Researcher: The target is a glutaredoxin, a small redox protein, from the plant pathogen Phytophthora ramorum. The sequence used may be a single domain of it.
Target sequence: EILKMIESHVQTYPVMLYMKGTPSAPQCGFSMQVVRILHAQGVSFDSVNVLDHPEIREGVKEFSQWPTIPQLYVKGEFVGGCDIITDMSKSGELAELLAE
The binder is an 89-residue helical minibinder.
Starting design: SANAFLNPEKARRVFERVGRILARLVRRYGVESLEEQVQYLRAFRRNYARRPGSDSEAFREAFRLAAERLAEAARERGFDVSAEEILAR

In silico complex, binder last:
């Protein structure tokens, strides 16, 4: 049931970030880095603070089969966490993905 | 709309990109990072396996090619592994 809710969220919001904290007050350096990258891209995004929602925190790991937070979804597709997003930002591949 | 489902051609482009990125990380950080990058590749595979069209030959081929990129990067760093061994993990 939690997996269906997560599916609905990522299909509804074009750019969805599951993170520790909020974009205005990130509570993890990895989450903060992804927020900074998204802000630099000038993209609007929605987020969920998984520290406030333990079921979502564990559910999103099962949903993506990815063991860590943050997790970025674009147009319903899991893109990756901090390391992948950082690499994509440096290569320009993130900008291409967001512009599609 | 933002809820368009991933088709096989879009999945192929995503996995080709992911494969390049993960191989780049293995080359940069060495064989010790291989298991982490394998887990990342498996996460992408399982995420896409739930979508319509995920059983297509194009999807499986893109995923296999990503595993081949990882295997080649690992061999360049001195660890002998095949794409099939990576996908079986």
């Amino acid at each position: 049931e939690i997996l269906k809710m997560i599916e609905s969220h990522v299909q509804t919001y074009p750019v969805m970030l599951y993170m520790k904290g909020t974009p205005s007050a990130p509570q993890c350096g990895f989450s903060m880095q992804v927020v900074r990258i998204l802000h630099a891209q000038g993209v609007s995004f929605d987020s969920v603070n998984v520290l406030d929602h333990p079921e979502i925190r564990e559910g999103v790991k099962e949903f993506s089969q990815w063991p860590t937070i943050p997790q970025l979804y674009v147009k319903g597709e899991f893109v990756g966490g901090c390391d992948i997003i950082t690499d994509m930002s440096k290569s320009g591949e993130l900008a291409e993905l967001l512009a599609e | 709309s933002a809820n368009a489902f991933l088709n096989p051609e879009k999945a192929r482009r995503v996995f080709e990109r992911v494969g390049r990125i993960l191989a780049r990380l293995v080359r940069r950080y060495g064989v010790e990072s291989l298991e982490e990058q394998v887990q990342y590749l498996r996460a992408f595979r399982r995420n896409y396996a739930r979508r319509p069209g995920s059983d297509s030959e194009a999807f499986r081929e893109a995923f296999r090619l990503a595993a081949e990129r990882l295997a080649e990067a690992a061999r360049e760093r001195g660890f002998d592994v095949s794409a099939e061994e990576i996908l079986a993990r």
How does it sit on the target?

Modeller: Nowhere definite. The model finds no placement it trusts, so no starting contact can be named. Everything said here about structures and effects is computed from a structural model: likely, perhaps, but not verified by measurement.

Researcher: How does valine in place of Arg17, in the binder's first helix, alter the way the binder recognises the target?

Modeller: Recognition is predicted to worsen. The replacement removes a positive charge and shortens the side chain, but neither version has a trusted placement, so the contacts can't say why. The starting design stays the current lead.

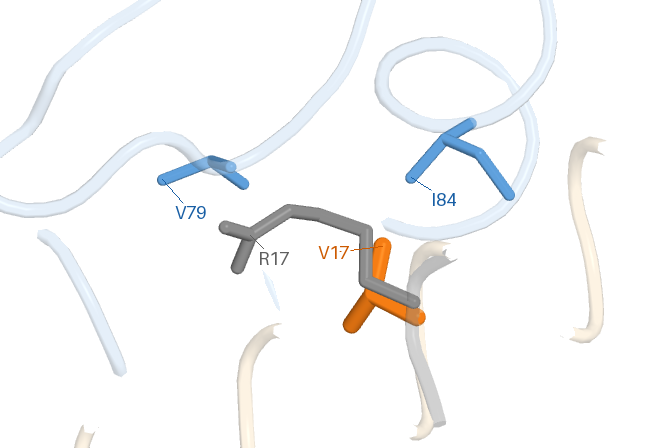
Valine in place of Arg17, with the old binder laid onto the new pose: old side chain gray, new one orange, the target's Val79 and Ile84 blue. Only one of the repeated predictions is pictured each time, with dashes for its possible hydrogen bonds; some don't hold up in repeat predictions, and the text doesn't count them.

Researcher: Is a double replacement, methionine for Leu6 in the leading loop and glutamate for Arg50 late in the second helix, expected to increase the affinity of the binder for the target?

Modeller: No; a decrease is expected. Leucine to methionine is a mild swap between hydrophobic side chains, while arginine to glutamate reverses a charge. The charge reversal may matter more, but the pair was not separated and the pose remains unsettled. The current lead is unchanged.

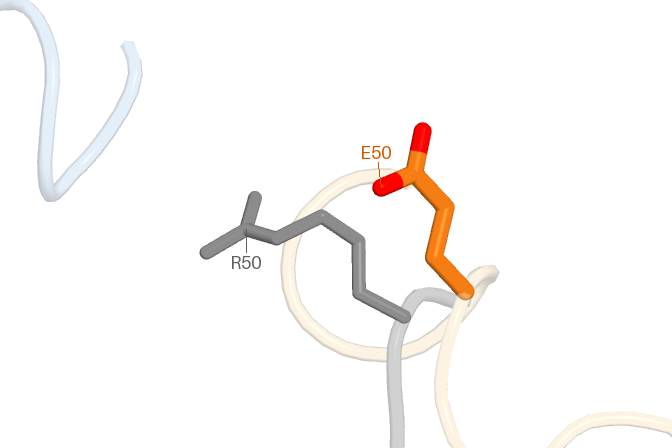
Glutamate in place of Arg50, with the old binder laid onto the new pose and no target residue close enough to be drawn.

Researcher: Do valine in place of Tyr40 and histidine in place of Ala43, both in the second helix, hurt the binder's binding?

Modeller: Yes, the model expects weaker binding. One replacement gives up an aromatic ring and the other adds bulk. Without a dependable pose before or after, neither can be singled out. The starting design is still the current lead.

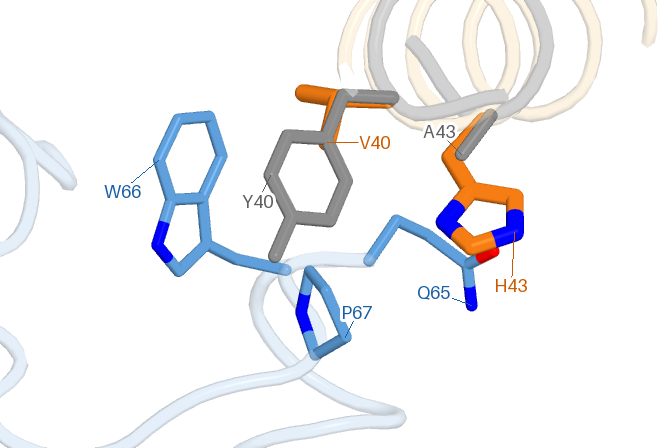
Valine in place of Tyr40 and histidine in place of Ala43, with the old binder laid onto the new pose and the target's Gln65, Trp66 and Pro67 drawn.

Researcher: Classify the variant with aspartate in place of Arg51, in the loop after the second helix: affinity-enhancing, affinity-reducing or neutral?

Modeller: Affinity-reducing, by prediction. A positive side chain becomes a negative one, which could be unwelcome if that loop lies near acidic residues of the target. The placement is too uncertain to show whether it does. The current lead stays as it was.

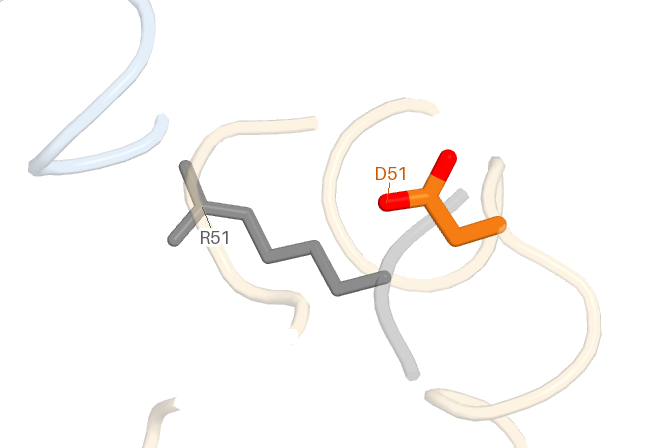
Aspartate in place of Arg51, with the old binder laid onto the new pose and no target residue close enough to be drawn.

Researcher: How do threonine in place of Ser1 and serine in place of Asn7, both in the leading loop, alter recognition of the target?

Modeller: Recognition improves greatly in the model, and this variant becomes the current lead. Contacts can now be read. Thr1 packs against the target's Gln11, and its backbone hydrogen-bonds to the target's Glu77. Ser7 holds no steady contact. Threonine's extra methyl group may help at position 1, but the two replacements came together, so neither earns the credit alone.

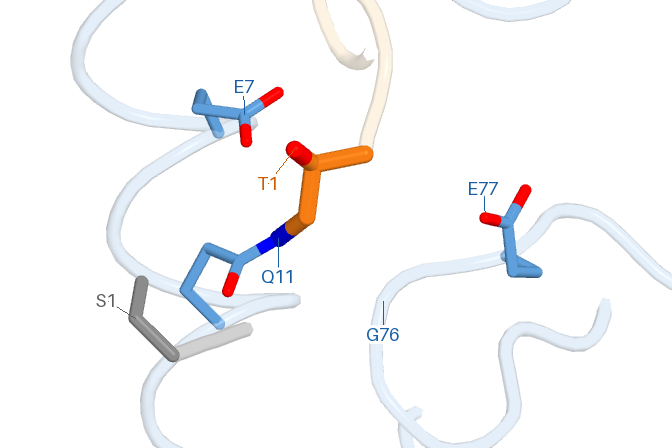
Threonine in place of Ser1, with the old binder laid onto the new pose and the target's Glu7, Gln11, Gly76 and Glu77 drawn.

Researcher: Are glutamate in place of Arg24, in the first helix, and arginine in place of Glu36, in the second, expected to increase affinity?

Modeller: No; a large decrease is predicted. In the current lead, Arg24 forms salt bridges with the target's Asp87 and Glu93, while Glu36 sits near the target's Asp83, an unfavourable pairing of like charges. The variant has no dependable pose. Glutamate at 24 would probably repel the two acids that arginine attracts, though the double change leaves that unproven. The lead is kept.

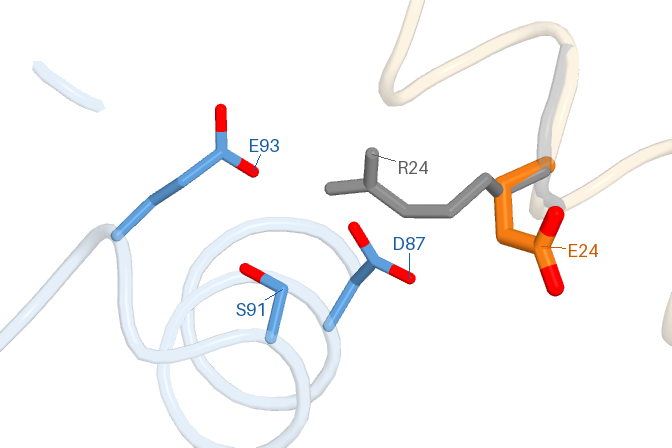
Glutamate in place of Arg24, with the variant laid onto the earlier design's pose and the target's Asp87, Ser91 and Glu93 drawn.

Researcher: Does threonine in place of Phe44, in the second helix, hurt the binder's binding?

Modeller: No, it is predicted to help, and the variant becomes the current lead. That is surprising, because Phe44 packs on the target's Phe78, Val79 and Ile84, and Thr44 touches nothing steadily. Elsewhere, Glu36 and Gln39 now pack on the target's Trp66, and Arg17 on its Glu93. Two hydrogen bonds go: Thr1's backbone to Glu77, and Arg46's side chain to the backbone of Gln65. A smaller residue at 44 may let its neighbours sit better, but that is only an inference.

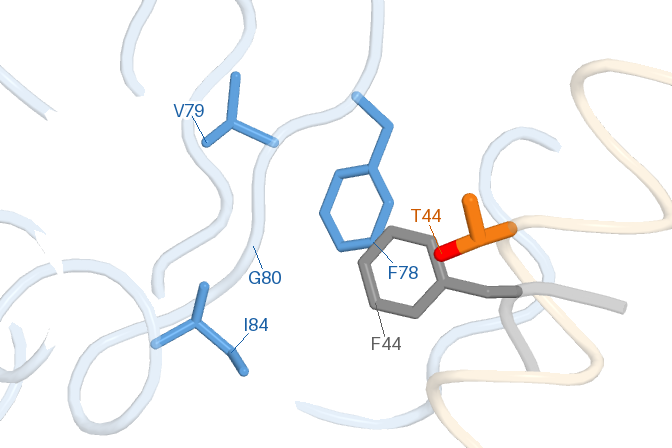
Threonine in place of Phe44, with the target's Phe78, Val79, Gly80 and Ile84 drawn.

Researcher: Classify the variant with phenylalanine in place of Gln37 and asparagine in place of Ala43, both in the second helix.

Modeller: Strongly affinity-reducing, according to the model. In the current lead, Ala43 packs on the target's Gln65 and Gln37 has no steady contact. The variant loses its reliable placement. Both new side chains are larger or differ in polarity, and the contact at 43 may have little room for more, but the two effects can't be told apart. The lead stands.

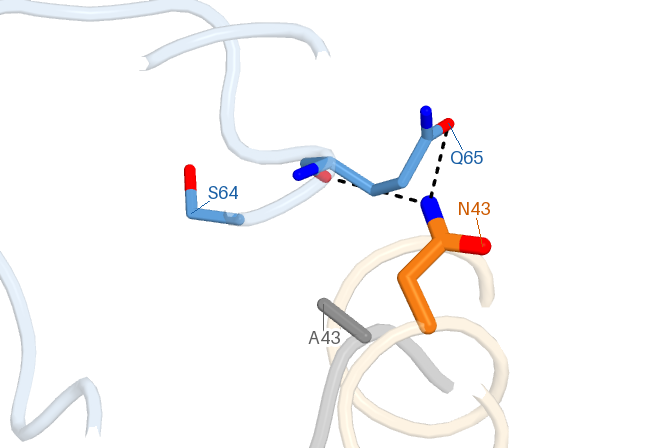
Asparagine in place of Ala43, with the target's Ser64 and Gln65 drawn.

Researcher: How do asparagine in place of Arg24 and isoleucine in place of Tyr40 alter recognition?

Modeller: Recognition is predicted to worsen sharply. Arg24 loses the charge behind its salt bridges to the target's Asp87 and Glu93. Tyr40 packs on the target's Trp66, Phe78, Val79 and Ile84, and its side chain hydrogen-bonds to the backbone of Val79; isoleucine has neither the ring nor the hydroxyl. Either loss could contribute, and the variant has no clear pose. The current lead remains.

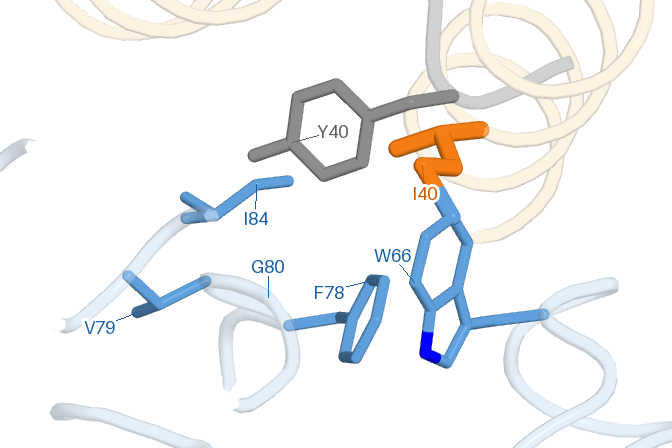
Isoleucine in place of Tyr40, with the target's Trp66, Phe78, Val79, Gly80 and Ile84 drawn.

Researcher: Are glutamine in place of Leu22, in the first helix, and asparagine in place of Gln39, in the second, expected to increase affinity?

Modeller: No; a large decrease is expected. Leu22 only grazes the target's Ile84, and Gln39 packs on its Trp66 and Pro67. The variant puts a polar group beside a hydrophobic residue and shortens the side chain at 39. Both plausibly cost something, but the pose is lost and the shares are unknown. The lead is unchanged.

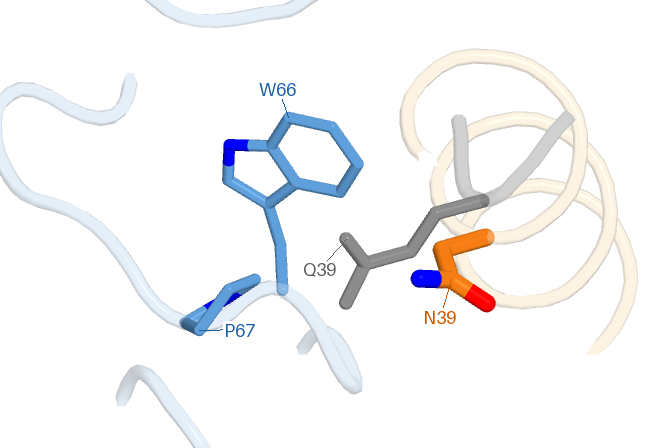
Asparagine in place of Gln39, with the target's Trp66 and Pro67 drawn.

Researcher: Does glycine in place of Ala2, in the leading loop, hurt binding?

Modeller: Yes, severely, in the model's estimate. Yet position 2 lies lightly against the target's Glu7 and Gln11 both before and after. The visible losses are farther off: Arg13's salt bridge with the target's Glu100 and Arg17's packing on Glu93. Those contacts don't account for so large a drop. The current lead is retained.

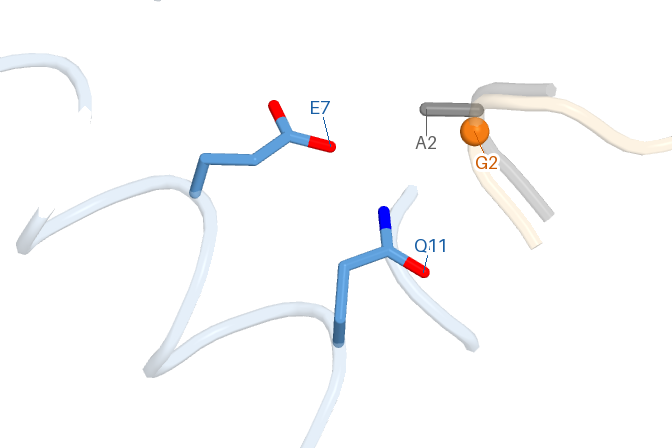
Glycine in place of Ala2, with the target's Glu7 and Gln11 drawn.

Researcher: Classify the variant with tyrosine in place of Gln39.

Modeller: Strongly affinity-reducing, as predicted. Tyr39 still packs on the target's Trp66 and Pro67, as Gln39 does. Ala2's backbone gains a hydrogen bond to Glu7, and Arg46's side chain regains one to the backbone of Gln65. Against that, Arg17 leaves Glu93, Glu36 leaves Trp66, and Tyr40 trades Val79 for Gly80. The bulkier ring may disturb its neighbours, though the contact changes are mixed. The lead holds.

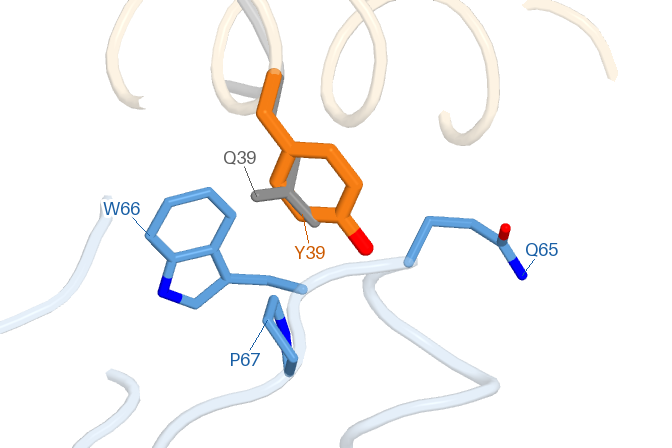
Tyrosine in place of Gln39, with the target's Gln65, Trp66 and Pro67 drawn.

Researcher: How does alanine in place of Arg28, near the end of the first helix, alter recognition?

Modeller: It worsens greatly, by prediction. Arg28 sits near the target's Lys90, a like charge, so its removal might look harmless. Ala28 makes no steady contact, Arg13 and Arg17 lose theirs with Glu100 and Glu93, and Tyr40 moves from Val79 to Gly80. The local contacts don't explain the result. The current lead stays.

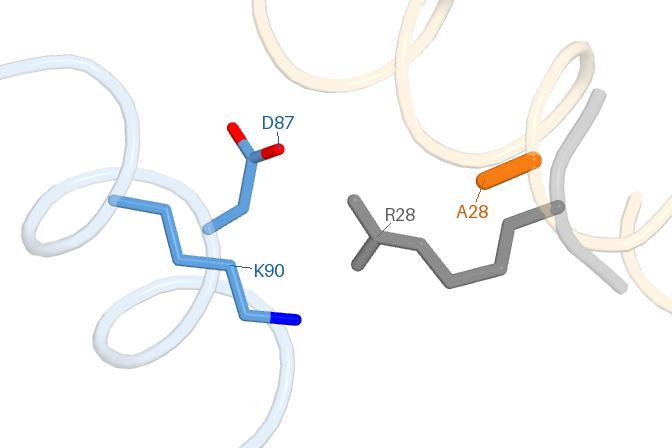
Alanine in place of Arg28, with the target's Asp87 and Lys90 drawn.

Researcher: Is phenylalanine in place of Tyr40 expected to increase affinity?

Modeller: Yes, an increase is expected, and this variant becomes the current lead. Phe40 keeps its packing on the target's Trp66, Phe78 and Ile84 and exchanges Val79 for Gly80, giving up the hydrogen bond to Val79's backbone. Leu22 now packs on Ile84, Ala2's backbone bonds to Glu7, and Arg46's side chain bonds to Gln65's backbone. Arg13, Arg17 and Gln39 each lose a contact. A ring without a polar hydroxyl probably suits these largely hydrophobic surroundings.

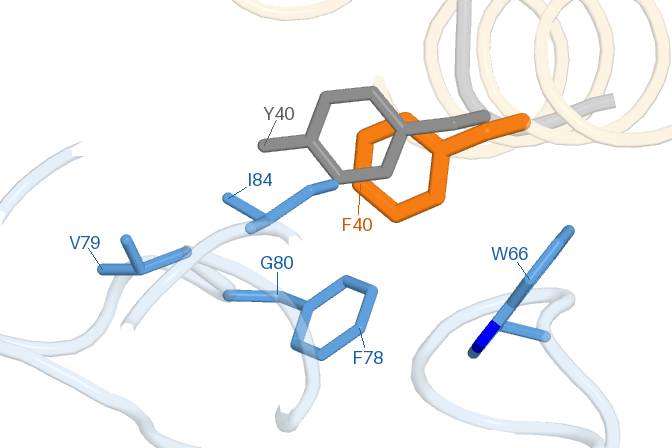
Phenylalanine in place of Tyr40, with the target's Trp66, Phe78, Val79, Gly80 and Ile84 drawn.

Researcher: Does tyrosine in place of Arg50 hurt binding?

Modeller: Yes, the predicted harm is large. Arg50's side chain hydrogen-bonds to the backbone of the target's Glu62 and Phe63, and Tyr50 makes no steady contact. Also lost are Leu22's packing on Ile84, Arg24's on Asp87, and Asn47's hydrogen bond to the backbone of Ser64. Tyrosine lacks arginine's charge and several hydrogen-bonding groups, a likely reason. The lead is kept.

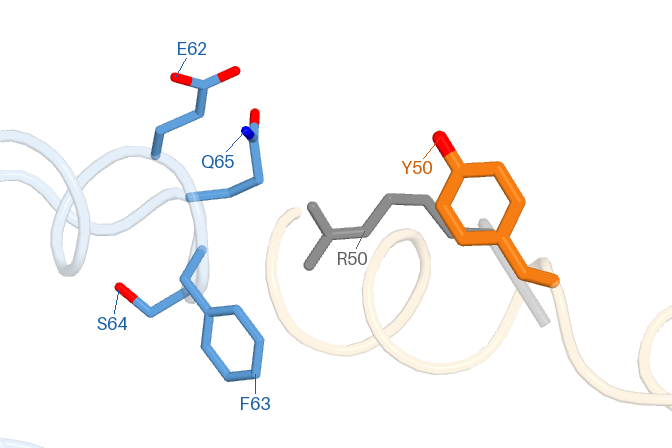
Tyrosine in place of Arg50, with the target's Glu62, Phe63, Ser64 and Gln65 drawn.

Researcher: Classify the variant with glutamate in place of Ile21, in the first helix.

Modeller: Strongly affinity-reducing, the model predicts. Ile21 packs on the target's Ile84, Asp87 and Met88. Glutamate would bring a negative charge to hydrophobic neighbours and an acid, which probably explains why no trusted pose survives. The current lead is unchanged.

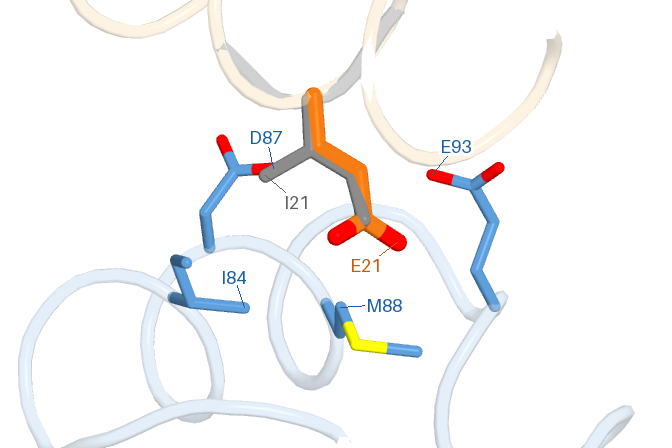
Glutamate in place of Ile21, with the variant laid onto the earlier design's pose and the target's Ile84, Asp87, Met88 and Glu93 drawn.

Researcher: Which design comes out best overall?

Modeller: The one carrying Thr1, Ser7, Phe40 and Thr44, predicted to be far better than the start and now with a confident interface.
Final design: TANAFLSPEKARRVFERVGRILARLVRRYGVESLEEQVQFLRATRRNYARRPGSDSEAFREAFRLAAERLAEAARERGFDVSAEEILAR

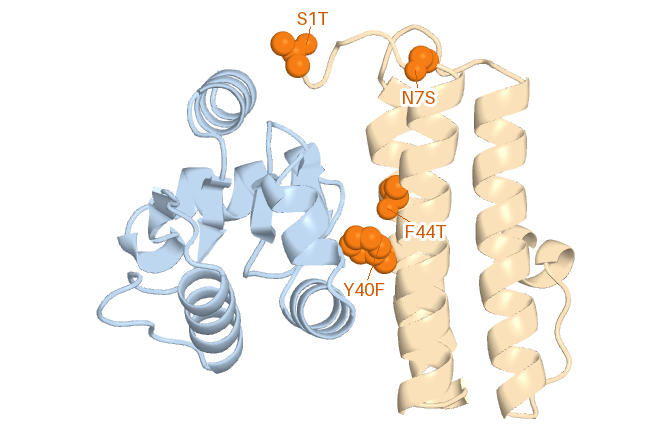
The whole final complex, target pale blue and binder pale orange, with the side chains that differ from the start as orange spheres.

Researcher: So what does this target want from a binder?

Modeller: The predictions favor two helices with distinct jobs. On the first, Ile21 and Leu22 should stay hydrophobic against the target's Ile84 and Met88. Around them, Arg20 and Arg24 answer the acids Asp87 and Glu93, and Arg28 pairs with Asp87 despite nearby Lys90. Negative charge is best avoided here; it fails at 21 alone, and at 24 alongside another change.

On the second helix, position 40 wants an aromatic ring, preferably phenylalanine, against Trp66, Phe78 and Ile84. Valine and isoleucine fare worse there, though never tested alone. Threonine beats phenylalanine at 44. Alanine looks best kept at 43, and glutamine at 39, where tyrosine alone does badly. Arg50 should stay for the backbone of Glu62 and Phe63, while Arg46 and Asn47, never varied, bond to the backbone of Gln65 and Ser64.

At the edges, Lys10 and Arg51 form salt bridges with Glu77, which fits the poor showing of aspartate at 51. Ala2 is favored over glycine, for reasons the contacts leave open, and Thr1 with Ser7 is favored only as a pair.